# Nanobody designs against an Ada DNA repair metal-binding domain-containing protein

Target, an Ada DNA repair metal-binding domain-containing protein: MFNHLTAPTPPDFALRVLHRAGIPADRYDTYVSLPTAAGPLLVATGHGSVTAAVLRRGTPSLDAFETGHRDRTGRSAIRAVRPGIPGLTTAVRTGRARHLPVRLDTVSAVQADILTAVRAVPPGQLRPVGWILSETHRSGISGDDVRAALLHNPASVLIPTHRVTDDLGVPLDTECPGDAAELLRRDEGIDTAEALTLARDGTRFIGSDTTRIFCLPTCAHARRITGPHRVPFGDPADARTAGYRPCKVCRPIAA

Starting nanobody, numbered sequentially along the chain: EVQLVESGGGLVQPGGSLRLSCAASGFTFSTSLMAWFRQAPGKEREGVSGIMVSTGRTYYADSVKGRFTISSDNAKNTVYLQMNSLRPEDTAVYYCARFETERDGGGWRLKDIYWGKGTLVTVSS

Backbone model:
């Protein structure tokens, strides 16, 4: 007899009710809860794109998340069993979400451009505000515009604001609640204590005395430099004068 | 003002039955899409059953199909959930819900979901 009724949650019950009522699926978003190092992430999708991502710990209830989503986007979010787009679960798990379609139409055009640049920061690495400004490829914006965009991120975790620092390498405030940004950084192998030590020492770049290339400290190339061959720099002019050139991968100059 | 008031919860032994009621006011009941959801301790809220009042069309989660019956009484603005053959895993707070829809330039859309306060059902010996 088959009686191990681990009662499976019926998939998409609310969606089946809406379908039977004649409400087309393209009239609402669906959301799922996916695990992260900072706790569950509520991810909403609609029309083939991510429309929101909010850490569960940053909202008092699922009802509050749903209300906030309706107020911000004009669309109801309905709990679903399965993610609404392919690759979402893997992107959240790996921190590699740059390829996901994400809608940024609820923030300003300036903020959308900045957040798009933030999406280019790889997992396990940090980038300073100056790097984000350069990667935004937009004139007339400042570090204050970047800082504001980090606080208005509609797709937490998927747009990795926790990977952005000031120009000394100190992580900036983000939309992430409490210590969530630090938990995410730790899970990705970012050593925040080391970043703070470098910032205190005025070290903004690490050069290799073997290759004469200087990098941002968390660049994969910089991590491979062995201790005797690591050369700290605070000013890119000093690195240039010493005969070093900027890494083509992390592009530290606009930093 | 939309009001949904559940009643009929309580303690019942496995195999027993309960009938939940949801008294509705503050909206047009006869054209409403009404549903029951439940939330067990430590778990996410899940759908149980739904009814389109105007047509009598009903919907059930697979876990309750054949055991639970949703119905409505238009004269009393009330939705019922008859729960038979209850199991310990049916223990939860049961919520009545109303799905509010509206027309816009593109047809029908979900505007909001209204929730009652819930009624506790405990299935235990």
């Amino acid at each position: 007899m088959f009686n191990h009724l681990t009662a499976p949650t019926p998939p998409d019950f609310a969606l089946r009710v809406l379908h039977r009522a004649g409400i087309p699926a393209d009239r609402y978003d669906t959301y799922v809860s996916l695990p992260t190092a900072a706790g569950p992430l509520l991810v909403a999708t609609g029309h083939g794109s991510v429309t929101a991502a909010v850490l569960r710990r940053g909202t008092p209830s699922l009802d509050a998340f749903e209300t906030g989503h309706r107020d911000r986007t004009g669309r109801s979010a309905i709990r679903a069993v399965r993610p609404g787009i392919p690759g979402l679960t893997t992107a959240v798990r790996t921190g590699r979400a740059r390829h996901l379609p994400v809608r940024l139409d609820t923030v300003s055009a300036v903020q959308a451009d900045i957040l798009t640049a933030v999406r280019a920061v790889p997992p396990g690495q940090l980038r300073p505000v100056g790097w984000i400004l350069s990667e935004t490829h937009r004139s007339g914006i400042s570090g204050d515009d970047v800082r504001a965009a980090l606080l208005h991120n509609p797709a937490s975790v998927l747009i990795p604001t926790h990977r952005v620092t000031d120009d000394l390498g100190v992580p900036l405030d983000t939309e992430c609640p409490g210590d969530a940004a630090e938990l995410l950084r730790r899970d990705e192998g970012i050593d925040t204590a080391e970043a703070l030590t470098l910032a205190r020492d005025g070290t903004r770049f690490i050069g290799s005395d073997t290759t004469r290339i200087f990098c941002l400290p968390t660049c994969a190339h910089a991590r491979r430099i062995t201790g005797p061959h690591r050369v700290p720099f605070g000013d890119p002019a000093d690195a240039r004068t010493a005969g070093y050139r900027p890494c083509k991968v992390c592009r530290p100059i606009a930093a | 003002e939309v009001q949904l008031v559940e009643s009929g919860g309580g303690l019942v032994q496995p195999g027993g039955s309960l009938r939940l009621s949801c008294a509705a006011s503050g909206f047009t009941f006869s054209t409403s899409l009404m549903a029951w959801f439940r939330q067990a301790p430590g778990k996410e809220r899940e759908g149980v059953s739904g009814i389109m009042v105007s047509t009598g069309r009903t919907y059930y989660a697979d876990s309750v199909k054949g055991r639970f019956t949703i119905s409505s009484d238009n004269a009393k603005n009330t939705v019922y959930l008859q729960m038979n053959s209850l199991r310990p895993e049916d223990t939860a707070v049961y919520y009545c819900a109303r799905f509010e829809t509206e027309r816009d330039g593109g047809g029908w859309r979900l505007k909001d979901i209204y929730w009652g306060k819930g009624t506790l059902v405990t299935v235990s010996s």

Every structure and effect on binding described here was predicted by computation, and none was measured.

## The CDR3 loop

The first design made the change D112R in the nanobody's CDR3. The starting sequence, which served as the baseline, could not be placed reliably on the target, so D112 had no known partner. The charge reversal was predicted to be tolerated, ranking about level. The pose remained uncertain, and the baseline was kept.

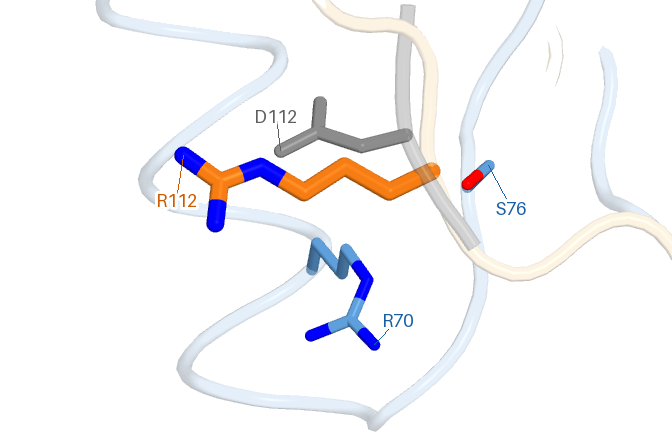
D112R near target R70 and S76, with the old side chain in gray, the new one in orange and target residues in blue. Each close-up shows one of several predicted models, with close polar atoms joined by dashes; only those that persist from model to model count as bonds in the text.

Next came G106P, L110A and K111Y, all at CDR3 positions with no established contacts. This design ranked lower and still lacked a dependable pose. Proline restricts a backbone that glycine leaves flexible, and alanine offers less hydrophobic surface than leucine, but the loss could not be traced to any one change.

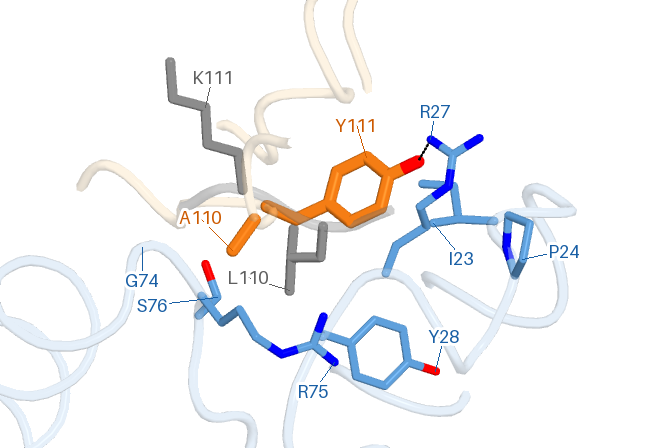
L110A and K111Y, with the old binder laid onto the new pose near target I23, R27, Y28 and S76.

F99R, T101Q and D104Q replaced an aromatic, a small polar and an acidic residue in CDR3, again without known partners. Together they were predicted to diminish binding. No trustworthy interface emerged to show why.

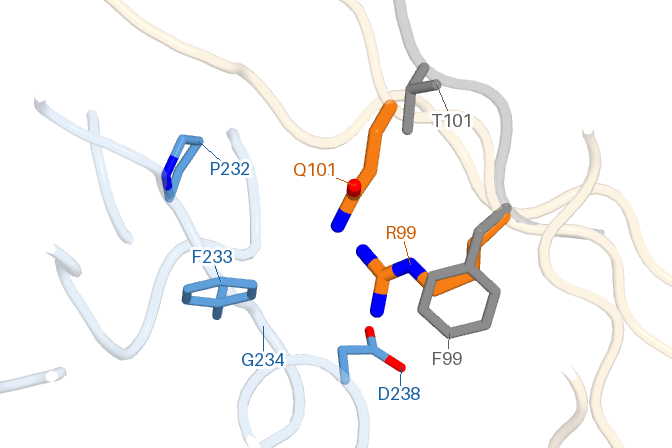
F99R and T101Q, with the old binder laid onto the new pose near target P232, F233, G234 and D238.

R109L exchanged a CDR3 arginine, whose contacts were unknown, for a hydrophobic side chain. The change was expected to reduce affinity, and the nanobody's position stayed unresolved. Removing this charge did not help the starting sequence.

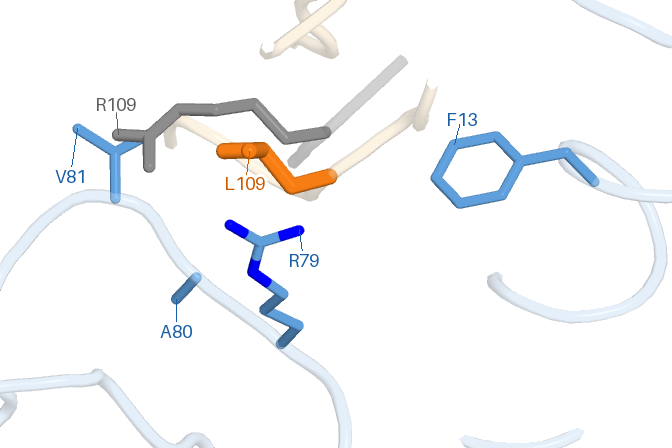
R109L, with the old binder laid onto the new pose near target F13, R79, A80 and V81.

## CDR1 and CDR2 alongside CDR3

G50K and R57K in CDR2 were combined with L110N in CDR3. None of the original residues had an assignable contact. The combination was predicted to be damaging, and with no credible pose, the effect of a bulkier position 50 could not be separated from those of the other changes.

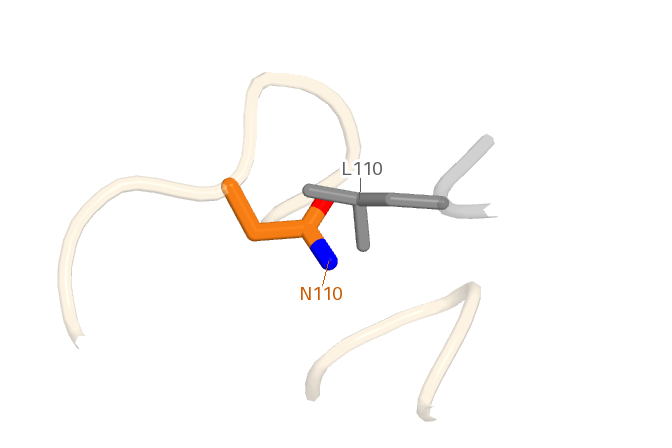
L110N, with the old binder laid onto the new pose and no target residue close enough to draw.

Another design changed G50, R109 and L110, still unplaced against the target, through G50T, R109W and L110Q. It ranked below the baseline. Its docking was also uncertain, leaving no structural explanation.

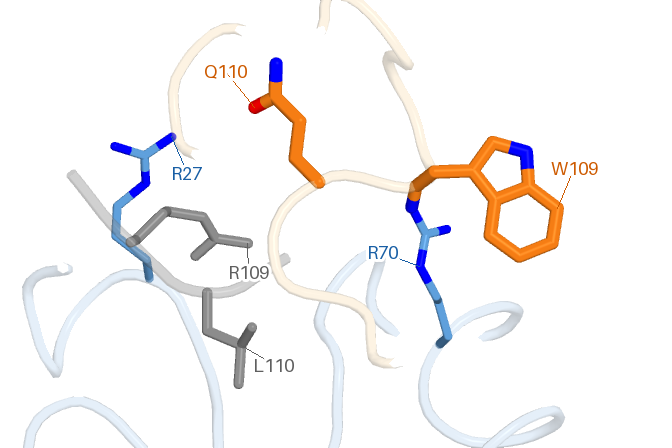
L110Q and R109W, with the old binder laid onto the new pose near target R27 and R70.

G107R put a long, positive side chain on a CDR3 glycine with no known target neighbor. Affinity was expected to fall. The model offered no firm contacts to account for this.

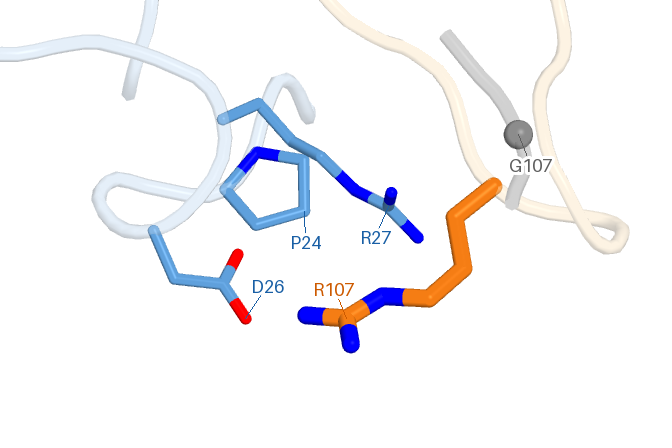
G107R near target P24, D26 and R27.

In CDR1, L33Y swapped a leucine of undetermined role for a larger aromatic residue. Tyrosine was predicted to diminish binding, and the complex remained too poorly defined to say whether its size or its hydroxyl mattered.

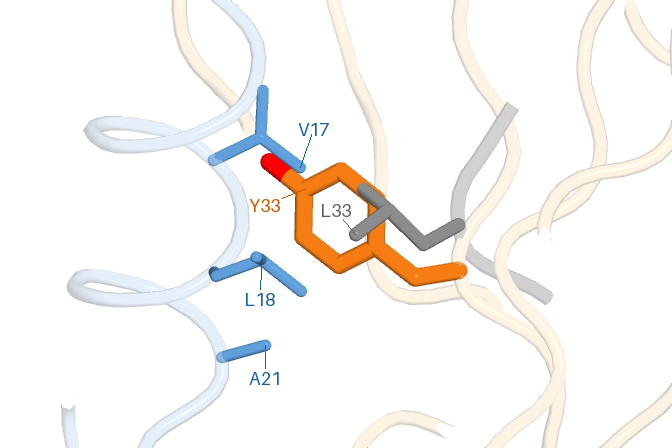
L33Y near target V17, L18 and A21.

L33R, G50A and L110A changed one residue in each CDR, none with a defined partner. The design ranked lower, again without a settled pose. It removed hydrophobic leucines from two loops, a plausible but unproven cost.

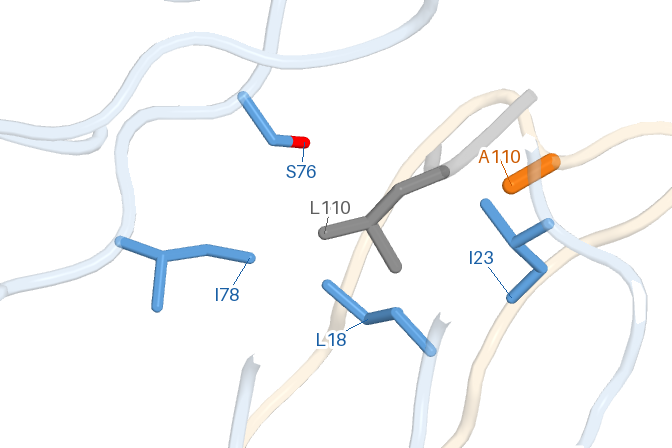
L110A near target L18, I23, S76 and I78.

L110F gave the CDR3 leucine, whose contacts were still unknown, an aromatic replacement. This change was predicted to boost binding, and the design became the baseline. A credible pose now appeared, with F110 resting against target L18, Y28, S76 and I78 and its backbone hydrogen-bonded to S76. The broad ring probably filled this largely hydrophobic patch better than leucine did. That reading also fitted the lower ranks of designs carrying alanine, asparagine or glutamine here, although all of those had other changes.

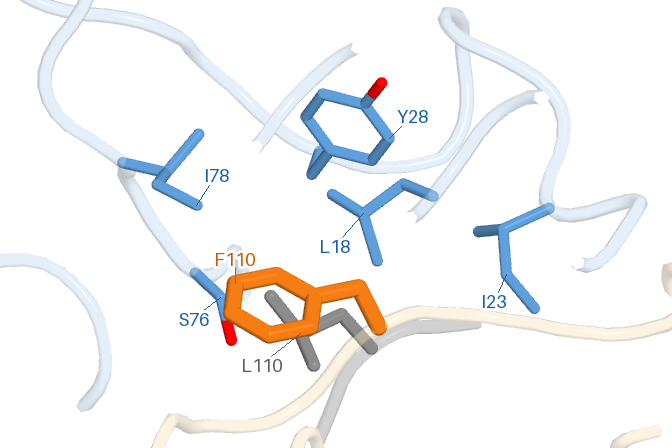
L110F among target L18, I23, Y28, S76 and I78.

## CDR3 beside the target's R27 and R70

F99I, D104F and W108Q were made on the F110 baseline. There, the nanobody's F99 lay against target A14, V17 and L18, its D104 formed a salt bridge with target R27, and its W108 only grazed target I23, P24 and R27. The set was predicted to be damaging and was dropped. The pose became unreliable again even though F110 remained. Losing the F99 ring from the target's hydrophobic helix face was one possible cause, but the other changes could also have contributed.

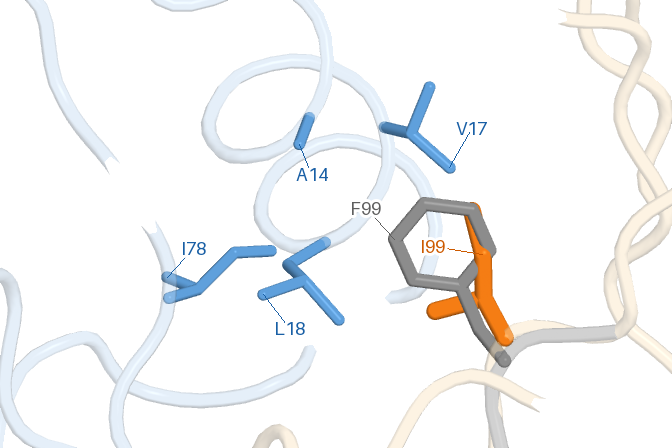
F99I, with the variant laid onto the earlier design's pose near target A14, V17, L18 and I78.

The following design combined D104E, G107R and D112R. In the baseline, D104 was paired with target R27, G107 brushed that same arginine, and D112 both leaned on target R70 and formed a salt bridge with it. The design ranked far higher, and all three changes were carried forward.

Neither E104 nor R112 kept a steady target contact, while R107 lay against target R27 despite their shared charge. The nanobody's R109 gave up its own contact with R27 and hydrogen-bonded to the backbone of target G74. A rearranged loop may have helped, but the contacts did not explain so large a gain, especially with the salt bridges gone. On the starting sequence, D112R alone had been neutral and G107R alone had ranked lower, so their effects may have depended on F110, E104 or each other.

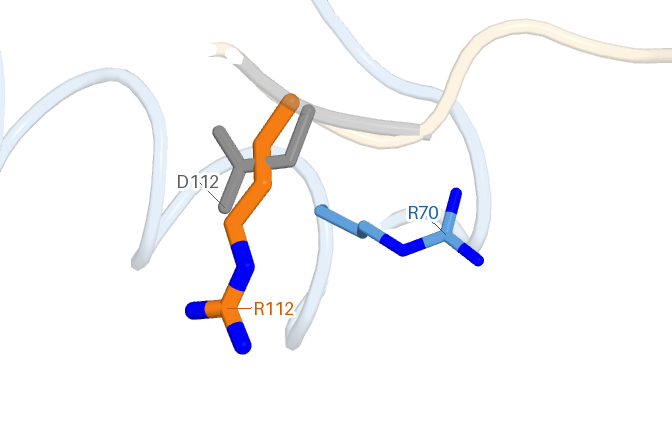
D112R near target R70.

## The loops around the target's A21 and I78

L33I in CDR1 was joined with W108R and R109V in CDR3. Beforehand, L33 touched target V17, W108 made a backbone hydrogen bond to target R27, and R109 bonded to the backbone of target G74. The combination was expected to enhance affinity and became the new baseline.

I33 now met target A21, R108 lay along target I23, and V109 sat against target R27. The nanobody's R107 shifted its packing from target R27 to P24, though it stayed near R27's charge. The hydrogen bonds from positions 108 and 109 disappeared, so a better nonpolar fit may have outweighed them. No single change could be credited, and the earlier R109L result cautioned against assuming that any hydrophobic residue would suit position 109.

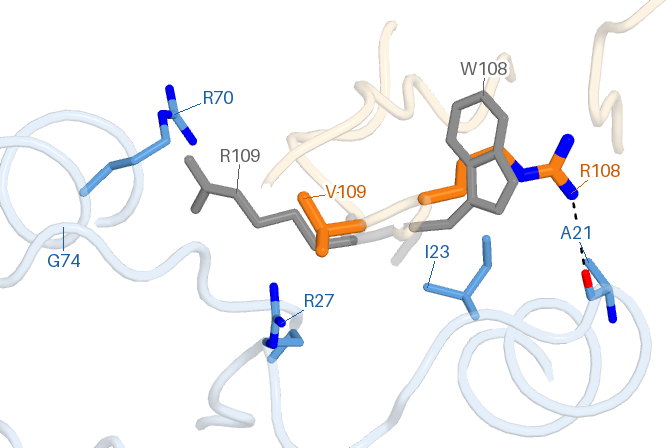
R109V and W108R near target A21, I23, R27, R70 and G74.

R108Y, F110P and R112H revisited CDR3. R108 had contacted target I23, F110 had occupied the patch formed by target L18, Y28, S76 and I78, and R112 had sat near the like charge of target R70. This design was predicted to diminish binding, so the baseline stood.

Several new contacts looked favorable. Y108 kept target I23 and added a backbone hydrogen bond to R27, while H112 touched and hydrogen-bonded to target D63. P110 reached target L18, I23, Y28 and I78 and retained the backbone bond to S76. However, the nanobody's I113 lost target I78, and its R107 returned from target P24 to R27. Proline's smaller ring and constrained backbone may have fitted less well than phenylalanine, though its effect was not isolated.

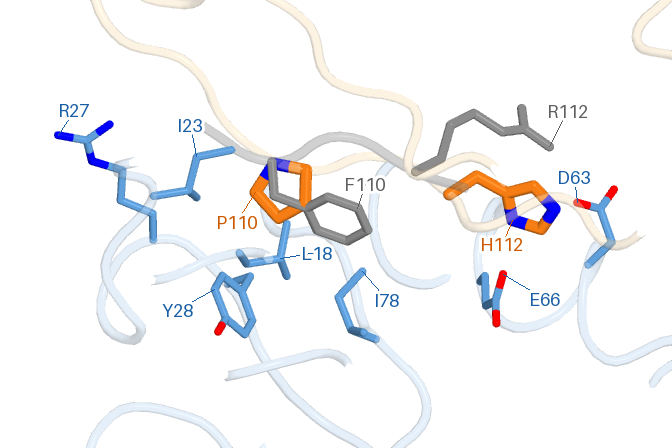
F110P and R112H near target L18, I23, Y28, D63 and I78.

S32A in CDR1, M52D in CDR2 and I113F in CDR3 were tried together. S32 had no consistent target contact, M52 rested on target A21, and I113 on target I78. The changes were predicted to be tolerated, with essentially the same rank, and were not kept.

A32 made no steady contact either, D52 only skimmed target A21, and F113 stayed on target I78. The nanobody's framework residue R45 gained a salt bridge to target D63. Meanwhile, I33 lost target A21, T101 lost target I23, and F110 lost its backbone bond to target S76. These gains and losses may have cancelled out.

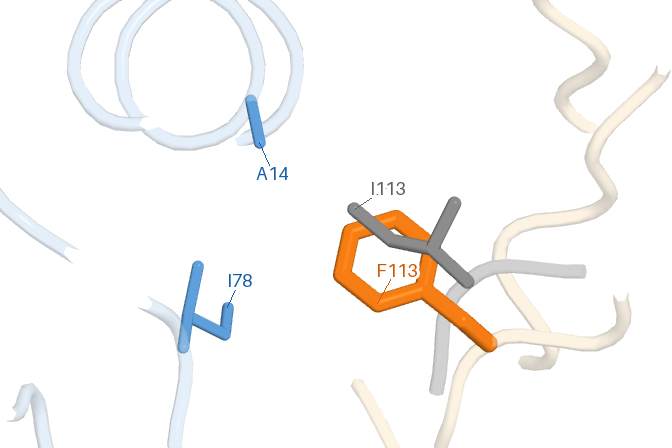
I113F near target A14 and I78.

## The complete interface

The best design carried L33I, D104E, G107R, W108R, R109V, L110F and D112R. It ranked far higher than the start, and its interface was predicted with moderate confidence.

Final nanobody: EVQLVESGGGLVQPGGSLRLSCAASGFTFSTSIMAWFRQAPGKEREGVSGIMVSTGRTYYADSVKGRFTISSDNAKNTVYLQMNSLRPEDTAVYYCARFETEREGGRRVFKRIYWGKGTLVTVSS

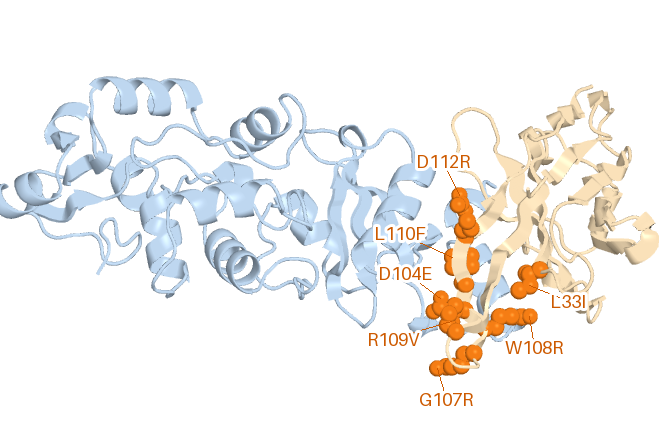
The whole final complex, with the target in pale blue, the binder in pale orange and side chains that differ from the start as orange spheres.

The predictions favored a mainly hydrophobic interface led by CDR3. The clearest preference was for phenylalanine at nanobody position 110, against target L18, Y28, S76 and I78. The backbones of F110 and K111 hydrogen-bonded to target S76, and either isoleucine or phenylalanine at 113 could cover target I78.

The target's helix from F13 to A21 was covered by aromatic and aliphatic side chains. The nanobody's F99 met A14, V17 and L18, its F37 met F13, its Y59 met V17 and R20, and its I33 and M52 met A21. Nearby, the nanobody's T101 and R108 rested on target I23, R107 on target P24, and V109 on target R27.

Charge pairing was a poor guide. Framework E44 formed a salt bridge with target R79, yet the nanobody's R57, R107 and R112 sat near target R20, R27 and R70, respectively. The predictions favored keeping E104, R107 and R112 as a set on the F110 background, without showing that like charges helped. They argued against small or polar residues at 110 and against giving up F99, although both warnings came from combined changes.